The target is a dioxygenase from Leptospiraceae.

Target sequence: MIIVEGIDYIVIPTGDLDSTVKFYSELFDFETIEERSGEFAIMGLDNVNIKLLQLSGTKGALNDTKSPVISFVLDVDDFTEAIGELESKSIQIVKGPESRDGGEFLHFLDPSGNIIEINYKES

Starting minibinder sequence: GSEELSEAALEALRAALREGRPARLTNSAGEPVVVRMDGLRADQTVLSARLRLFKGDWYLAVEVENADGNVFEVVKRARDAALNQ

Predicted starting complex, target first:
């Protein structure tokens, strides 16, 4: 048995580190915690860290699976506000918006083609 | 529910993509809607599309094929044509 103390960070493959750092900062207000130029950036938000790992090539490592690499639960009054924000930034939605399990979700692409899920649980 | 576009509507969508202009469609309630095709390229093939209502707003899900044969789906918001002046 291996005991886990928690999640350190979620690794997200990225093709262009600088533009992807800007993407997560502007969309979700992630702040850079640690950065190594041309290699990676670790970014944090209140209770979650992501590690943007620059890989050779230009496409996300997980596009072939059609599965999201991460799901963020949103703190919004209305999920359509999040949809409007994605649209204003010309972010491509690739699934949803749809109702699911008493809430709503959608999938969109980050700059490297990774599928990101956002969801809302109605309280 | 969602409703798959007729062949005529699908061809109108393809024409809008080729011409680089918003597509004008009719939703299942008979209302005109406009879909901006930003981010899609004229060399991509539209295979099918479905128009559906979600929380009072219309969305067009478009099945697209790249030149390399890769097939994927994109979703565009369809706006009320009367409000899209």
């Amino acid at each position: 048995m291996i005991i886990v103390e928690g999640i350190d960070y979620i690794v997200i493959p990225t093709g262009d580190l600088d533009s992807t750092v800007k993407f997560y900062s502007e969309l979700f207000d992630f702040e850079t915690i640690e950065e190594r130029s041309g290699e990676f950036a670790i970014m944090g938000l209140d209770n979650v860290n992501i590690k943007l790992l620059q890989l050779s090539g230009t496409k996300g490592a997980l596009n072939d699976t059609k599965s999201p690499v991460i799901s963020f639960v949103l703190d919004v009054d209305d999920f359509t506000e999040a949809i409007g924000e994605l649209e204003s930034k010309s972010i491509q939605i690739v699934k949803g918006p749809e109702s699911r399990d008493g809430g709503e979700f959608l999938h969109f692409l980050d700059p490297s083609g990774n599928i990101i899920e956002i969801n809302y649980k109605e309280s | 529910g969602s409703e798959e576009l007729s062949e005529a509507a699908l061809e109108a969508l393809r024409a809008a993509l080729r011409e680089g202009r918003p597509a004008r469609l009719t939703n299942s309630a008979g209302e005109p809607v406009v879909v901006r095709m930003d981010g899609l390229r004229a060399d991509q093939t539209v295979l099918s599309a479905r128009l559906r209502l979600f929380k009072g707003d219309w969305y067009l899900a478009v099945e697209v094929e790249n030149a390399d044969g890769n097939v994927f789906e994109v979703v565009k918001r369809a706006r009320d044509a009367a409000l899209n002046q």

All structures and outcomes here were computed, not measured at the bench.

## Round 1: F54Y, K76T, R79N

Following the binder swaps F54Y, K76T and R79N, the complex was predicted to be less stable, so the starting design remained the incumbent. On strand 3, Y54 still lay against target P97 and E98, but hydrogen-bonded to target E104 instead of packing against it. T76 on strand 5 lost a hydrogen bond to target Q92, and loop residue N79 lost a salt bridge to target E87. Those losses may have outweighed the new bond.

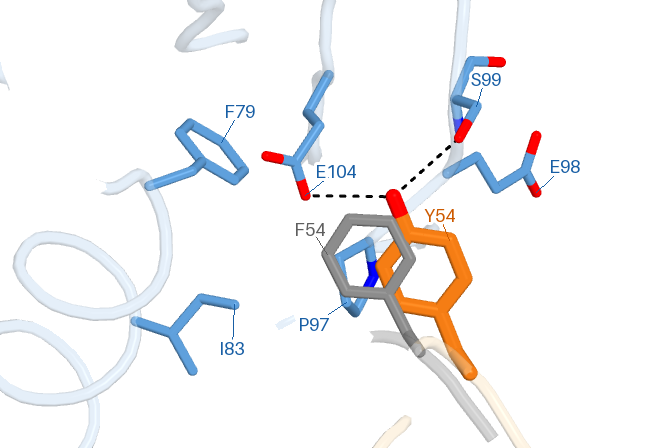
F54Y, with the old side chain gray, the new one orange, and target residues including P97, E98 and E104 blue. Dashes in these pictures mark polar contacts in a single prediction; the description keeps to bonds found in a majority of the models.

## Round 2: D57G, V71E

The pair D57G and V71E was a large predicted regression from the incumbent. D57 on strand 4 had grazed target T80, while V71 on strand 5 made a backbone hydrogen bond to target K66. The variant could not be placed reliably on the target. Those contacts explain little, though glycine may have loosened its strand.

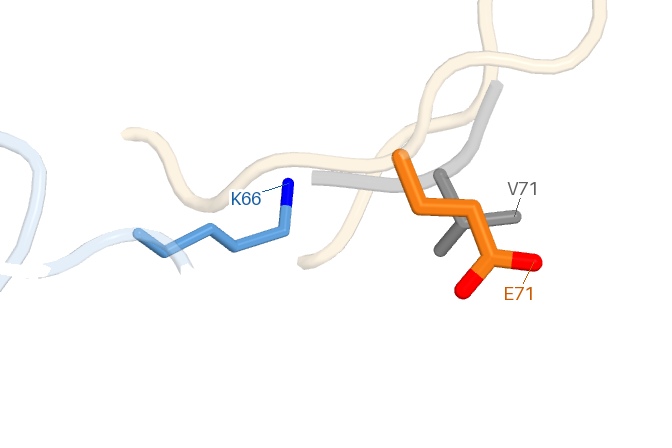
V71E beside target K66.

## Round 3: D57N, E73R

Against the incumbent, the D57N and E73R variant was predicted to bind far more weakly, and it found no convincing binding mode. D57 had only brushed target T80, as E73 on strand 5 had target V94. Both swaps removed negative charge, but such faint contacts do not account for the collapse.

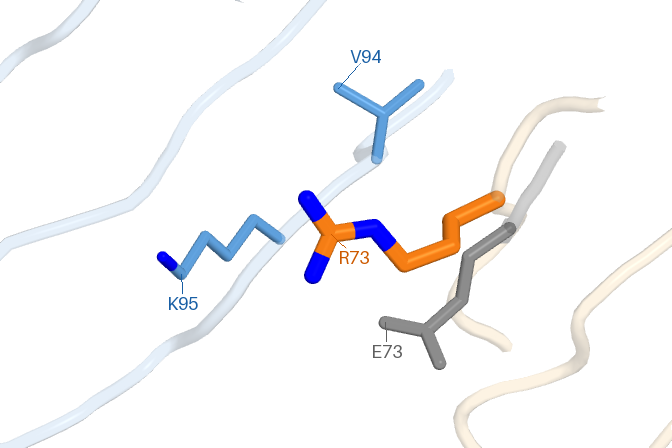
E73R near target V94 and K95.

## Round 4: A23L, V75T

Consider A23L with V75T: predicted affinity fell sharply, leaving the binder's position uncertain. A23 on strand 1 had no lasting target contact. V75 on strand 5 had hydrogen-bonded through the backbone to target Q92 and I93 and nestled against target I93 and K95. Threonine puts a hydroxyl where valine has a methyl, which probably suited that greasy contact poorly, although A23L could also have disturbed the fold.

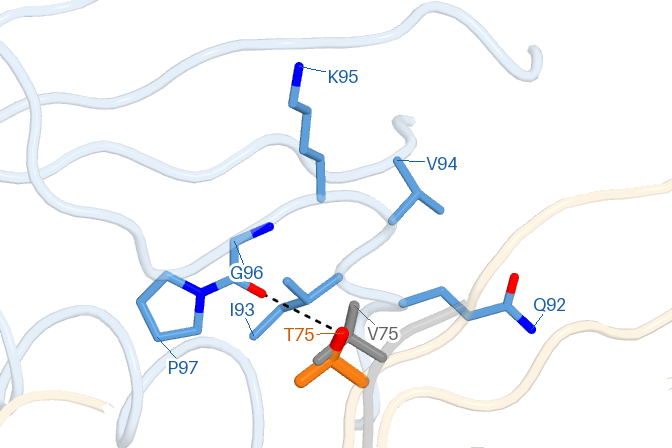
V75T along the target stretch from Q92 to P97.

## Round 5: K55G, V74A, N84Q

K55G, V74A and N84Q together appeared highly detrimental to predicted binding. Loop residue K55 had formed a salt bridge with target E104, V74 on strand 5 had leaned on target Q92, and loop residue N84 had no persistent partner. No trustworthy complex emerged, plausibly because trimming positions 55 and 74 removed both a charge pair and packing surface.

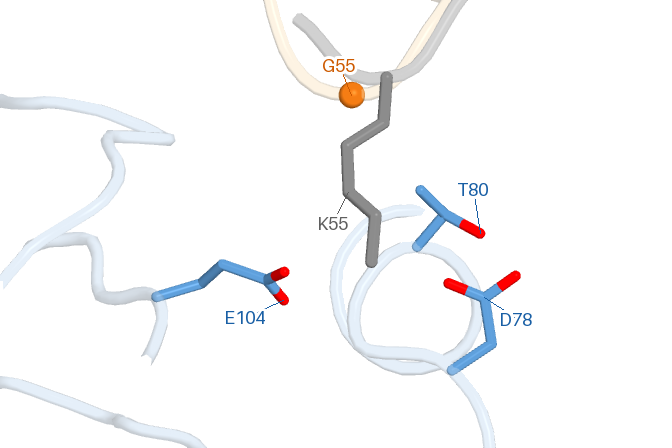
K55G, overlaid on the incumbent's pose, with target D78, T80 and E104.

## Round 6: R52E, R77I

With R52E and R77I made, the binder was expected to bind far worse, and its placement became unreliable. R52 on strand 3 had donated a hydrogen bond to the backbone of target P97, and R77 on strand 5 had formed a salt bridge with target E87. Glutamate cannot donate that bond and isoleucine has no charge, so either swap could have been responsible.

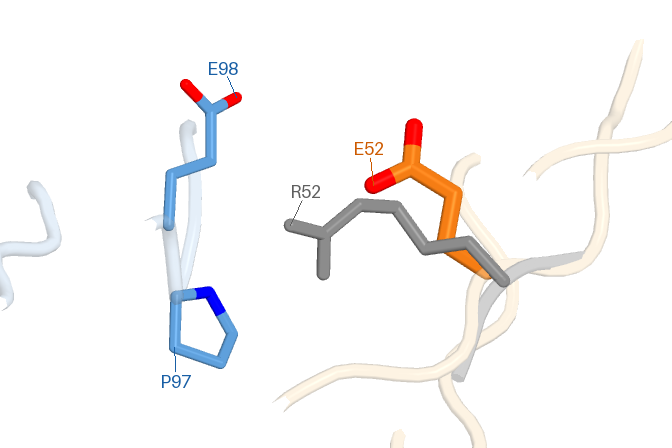
R52E, overlaid on the incumbent's pose, with target P97 and E98.

## Round 7: F54W, V71S

Following F54W and V71S, the modelled complex was more stable, and this variant became the incumbent. W54 kept phenylalanine's packing against target P97, E98 and E104 and added a hydrogen bond to target S99, something the indole NH makes possible. S71 only skimmed target K66, where valine had made a backbone hydrogen bond, and binder V75 lost its bond to target Q92. Tryptophan is the likelier source of the gain, though it was not tested alone.

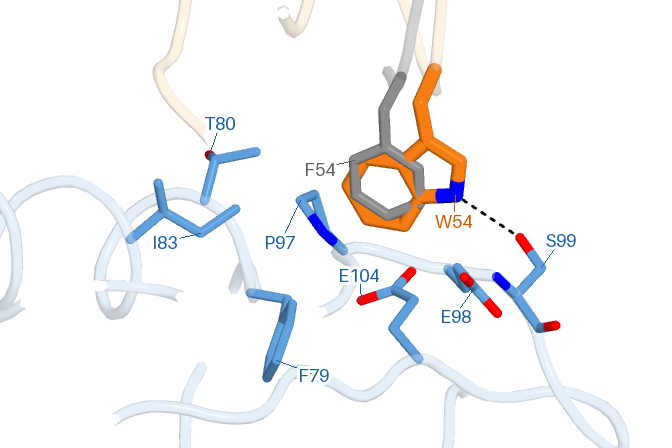
F54W among target residues including P97, E98, S99 and E104.

## Round 8: R52P, K55R, K76E

The trio R52P, K55R and K76E was a steep predicted step back, with no dependable docking. R52 had hydrogen-bonded to target P97 and K76 to target Q92, while K55 had paired with target E104 and E122. Proline removes a donor and fits strands poorly, and K76E reverses a charge, so these two look more suspect than the conservative K55R.

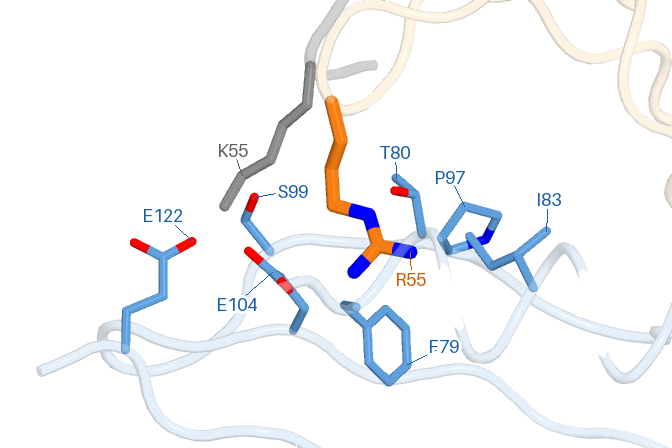
K55R, overlaid on the incumbent's pose, with target residues including S99, E104 and E122.

## Round 9: E73Q, V75L, R77H

Compared with the incumbent, the E73Q, V75L and R77H variant was computed to bind much more weakly, with no settled orientation. E73 had been marginal, but V75 had packed against target I93, and R77 had paired with target E87. Leucine favors strands less than valine does, and a shorter, mostly neutral histidine probably could not keep the salt bridge.

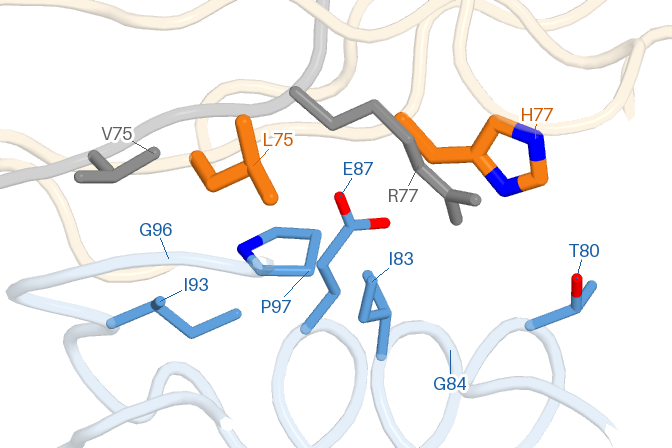
V75L and R77H with target residues including I83, E87 and I93.

## Round 10: K55R, Y59W

Take K55R with Y59W: predicted affinity was greatly lowered. Y59 on strand 4 had rested on target I83 and P97, and K55 had bridged to target E104 and E122. Both swaps kept the general chemistry while adding bulk. Crowding is possible, but without a credible model of the complex the cause is unclear.

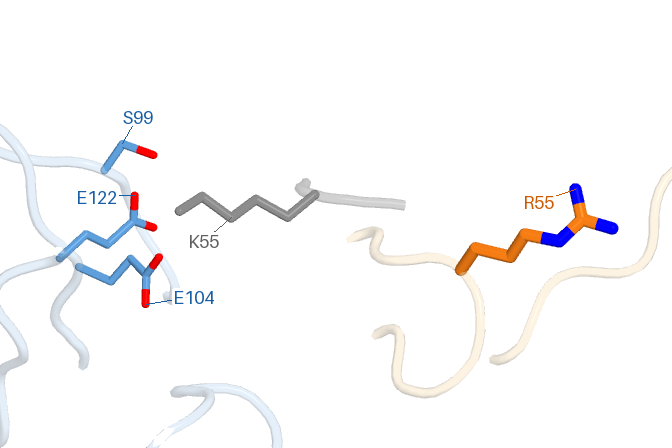
K55R, overlaid on the incumbent's pose, with target S99, E104 and E122.

## Round 11: Y59W, V75I

Y59W with V75I appeared severely damaging to modelled binding, and no clear arrangement was found. Y59 had covered target I83 and P97, and V75 had sat against target I93. Larger hydrophobic side chains are chemically reasonable for such partners, so the old contacts offer no obvious explanation.

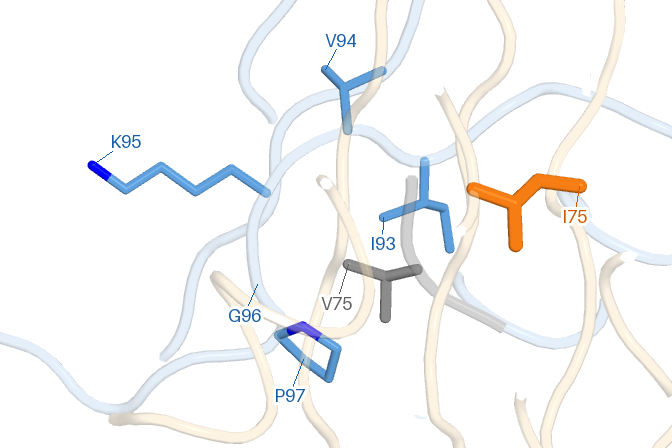
V75I, overlaid on the incumbent's pose, with target I93 through P97.

## Round 12: R52I, W54N, R77Y

Once R52I, W54N and R77Y were made, the binder was predicted to bind far worse and could not be positioned with any certainty. The swaps removed the donor to the backbone of target P97, the ring spanning target P97, E98 and E104, and the charge facing target E87. Any of these losses might have sufficed.

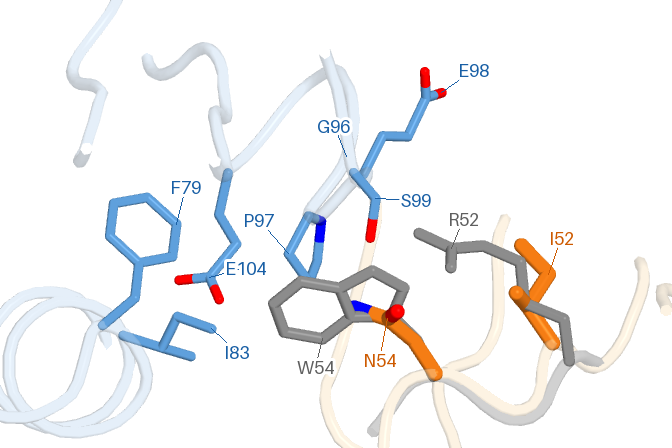
W54N and R52I, overlaid on the incumbent's pose, with target residues including P97, E98, S99 and E104.

## Round 13: R36D, Y59W

Following R36D and Y59W, the complex was predicted to be more stable, and both swaps joined the incumbent. W59 lay on target I83 and P97 as tyrosine had, while loop position 36 made no sustained target contact before or after. Binder W54 now reached target I83, and binder V75 regained its bond to target Q92 and packed against target V94. Binder R79 lost its salt bridge to target E87.

Y59W had been in two failed variants, so its value seems to depend on its company. R36D may have acted indirectly, but the contacts do not show how.

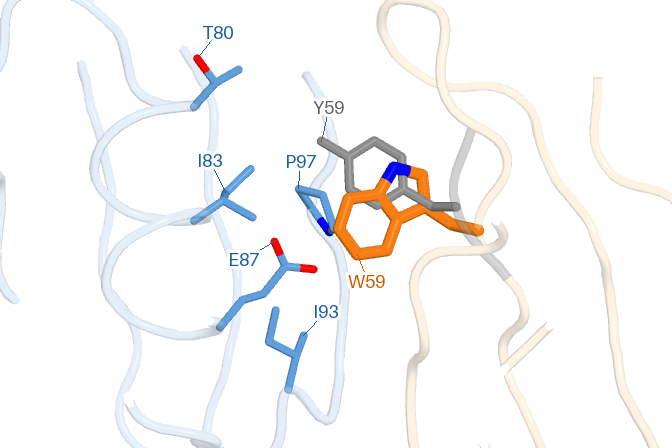
Y59W with target residues including I83, I93 and P97.

## Round 14: D38Y, R77L

The pair D38Y and R77L was a major computed regression, yielding no reliable complex. Loop residue D38 had scarcely met target Q92, whereas R77 had both packed against target E87 and paired with its charge. Leucine could offer only the packing, again suggesting that the salt bridge mattered.

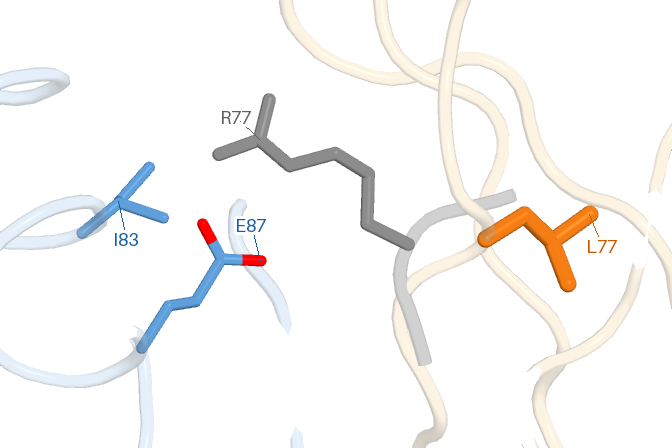
R77L, overlaid on the incumbent's pose, with target I83 and E87.

## Round 15: V75R, R77H

Set against the incumbent, the V75R and R77H variant was predicted to bind far more weakly, and its binding mode was unresolved. V75 had fitted against target I93, V94 and K95. A long cation probably sat badly beside those two hydrophobic residues and a lysine, while histidine at 77 likely gave up the salt bridge to target E87.

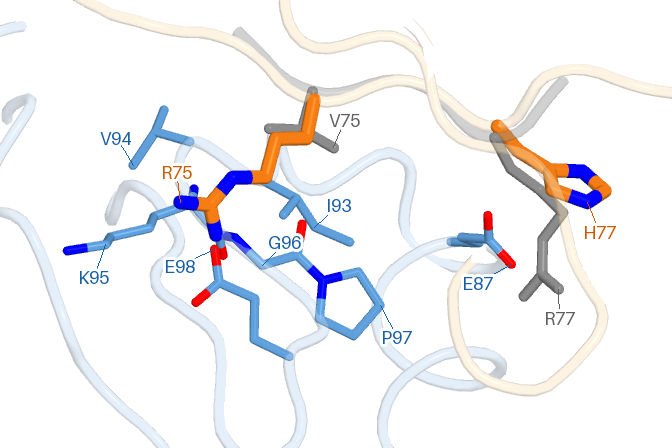
V75R and R77H, overlaid on the incumbent's pose, with target residues including E87, I93, V94 and K95.

## Round 16: W54A, S71V

Consider W54A with S71V: expected affinity dropped steeply, and the binder had no well-defined seat. S71, by then making a backbone hydrogen bond to target K66, merely reverted to the starting valine. Suspicion therefore falls on W54A, since a methyl cannot cover target I83, P97, E98 and E104 or hydrogen-bond to target S99.

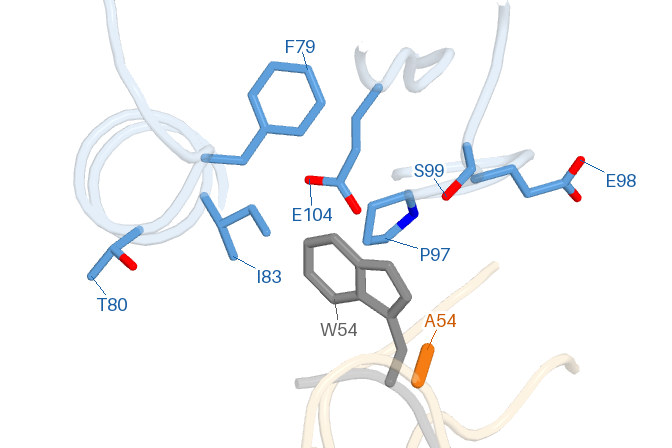
W54A with target residues including I83, P97, E98, S99 and E104.

## Round 17: E73L, V74P

E73L and V74P appeared roughly inconsequential for predicted binding and were not kept. Position 73 stayed at the fringe, brushing target I93 and V94 instead of V94 and K95, and P74 leaned on target Q92 as valine had. Proline often disrupts a strand, so perhaps this backbone NH was not needed.

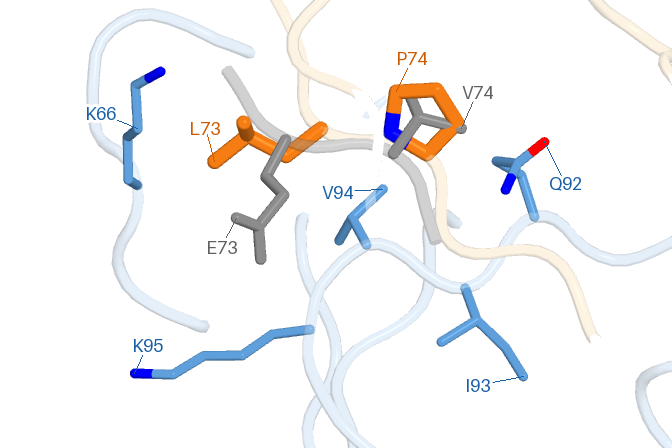
V74P and E73L with target K66 and Q92 through K95.

## Round 18: K55R, V74I, V75I

With K55R, V74I and V75I made, the binder was predicted to bind better and became the incumbent. R55 kept lysine's contacts with target E104 and added a salt bridge to target D78, as suits a broad guanidinium group. I74 and I75 retained the valines' partners, target Q92 through K95, perhaps filling the space better while remaining beta-branched. No single swap can be credited. K55R and V75I had each failed alongside Y59W before R36D was present, which suggests that the background mattered.

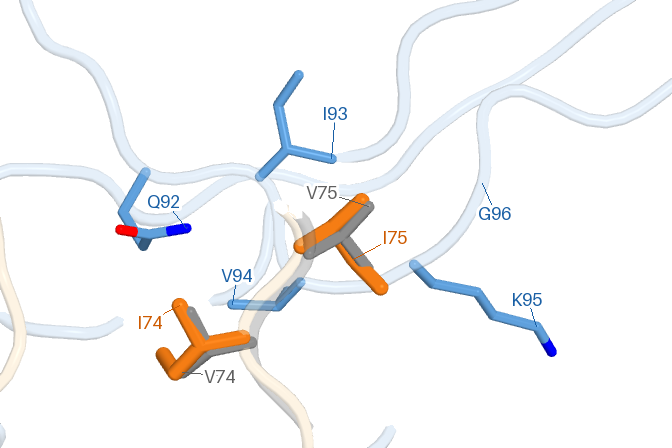
V75I and V74I along target Q92 through G96.

## The final design

The round 18 design was the best overall, predicted to bind far better than the start, with a confidently modelled interface. It carried R36D, F54W, K55R, Y59W, V71S, V74I and V75I.

Final sequence: GSEELSEAALEALRAALREGRPARLTNSAGEPVVVDMDGLRADQTVLSARLRLWRGDWWLAVEVENADGNSFEIIKRARDAALNQ

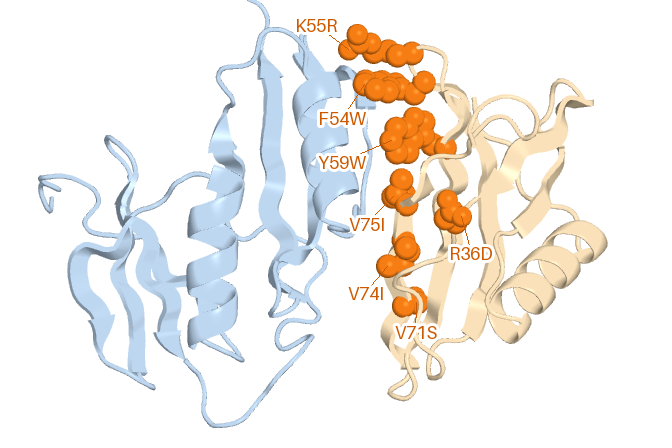
The final complex, with the target pale blue, the binder pale orange, and side chains that differ from the start as orange spheres.

## What this target wants

The predictions favor large aromatics at binder positions 54 and 59 over target I83 and P97, with W54 also hydrogen-bonding to target S99. They favor a beta-branched hydrophobic residue at 75, its backbone paired with target I93. Around this core they favor arginines: at 52 for the backbone of target G96 and P97, at 55 for target D78 and E104, and at 77 for target E87. Binder N70, S71 and K76 add hydrogen bonds to target D64, K66 and Q92, respectively, while position 74 accepted valine, proline or isoleucine.

They argue against small residues at 54 or 55, polar or charged ones at 75, and replacing R52 or R77. Both variants that replaced binder D57 also fared badly, for unclear reasons. Because every swap came with others, these preferences are inferences, and even a conservative swap needs checking in each new background.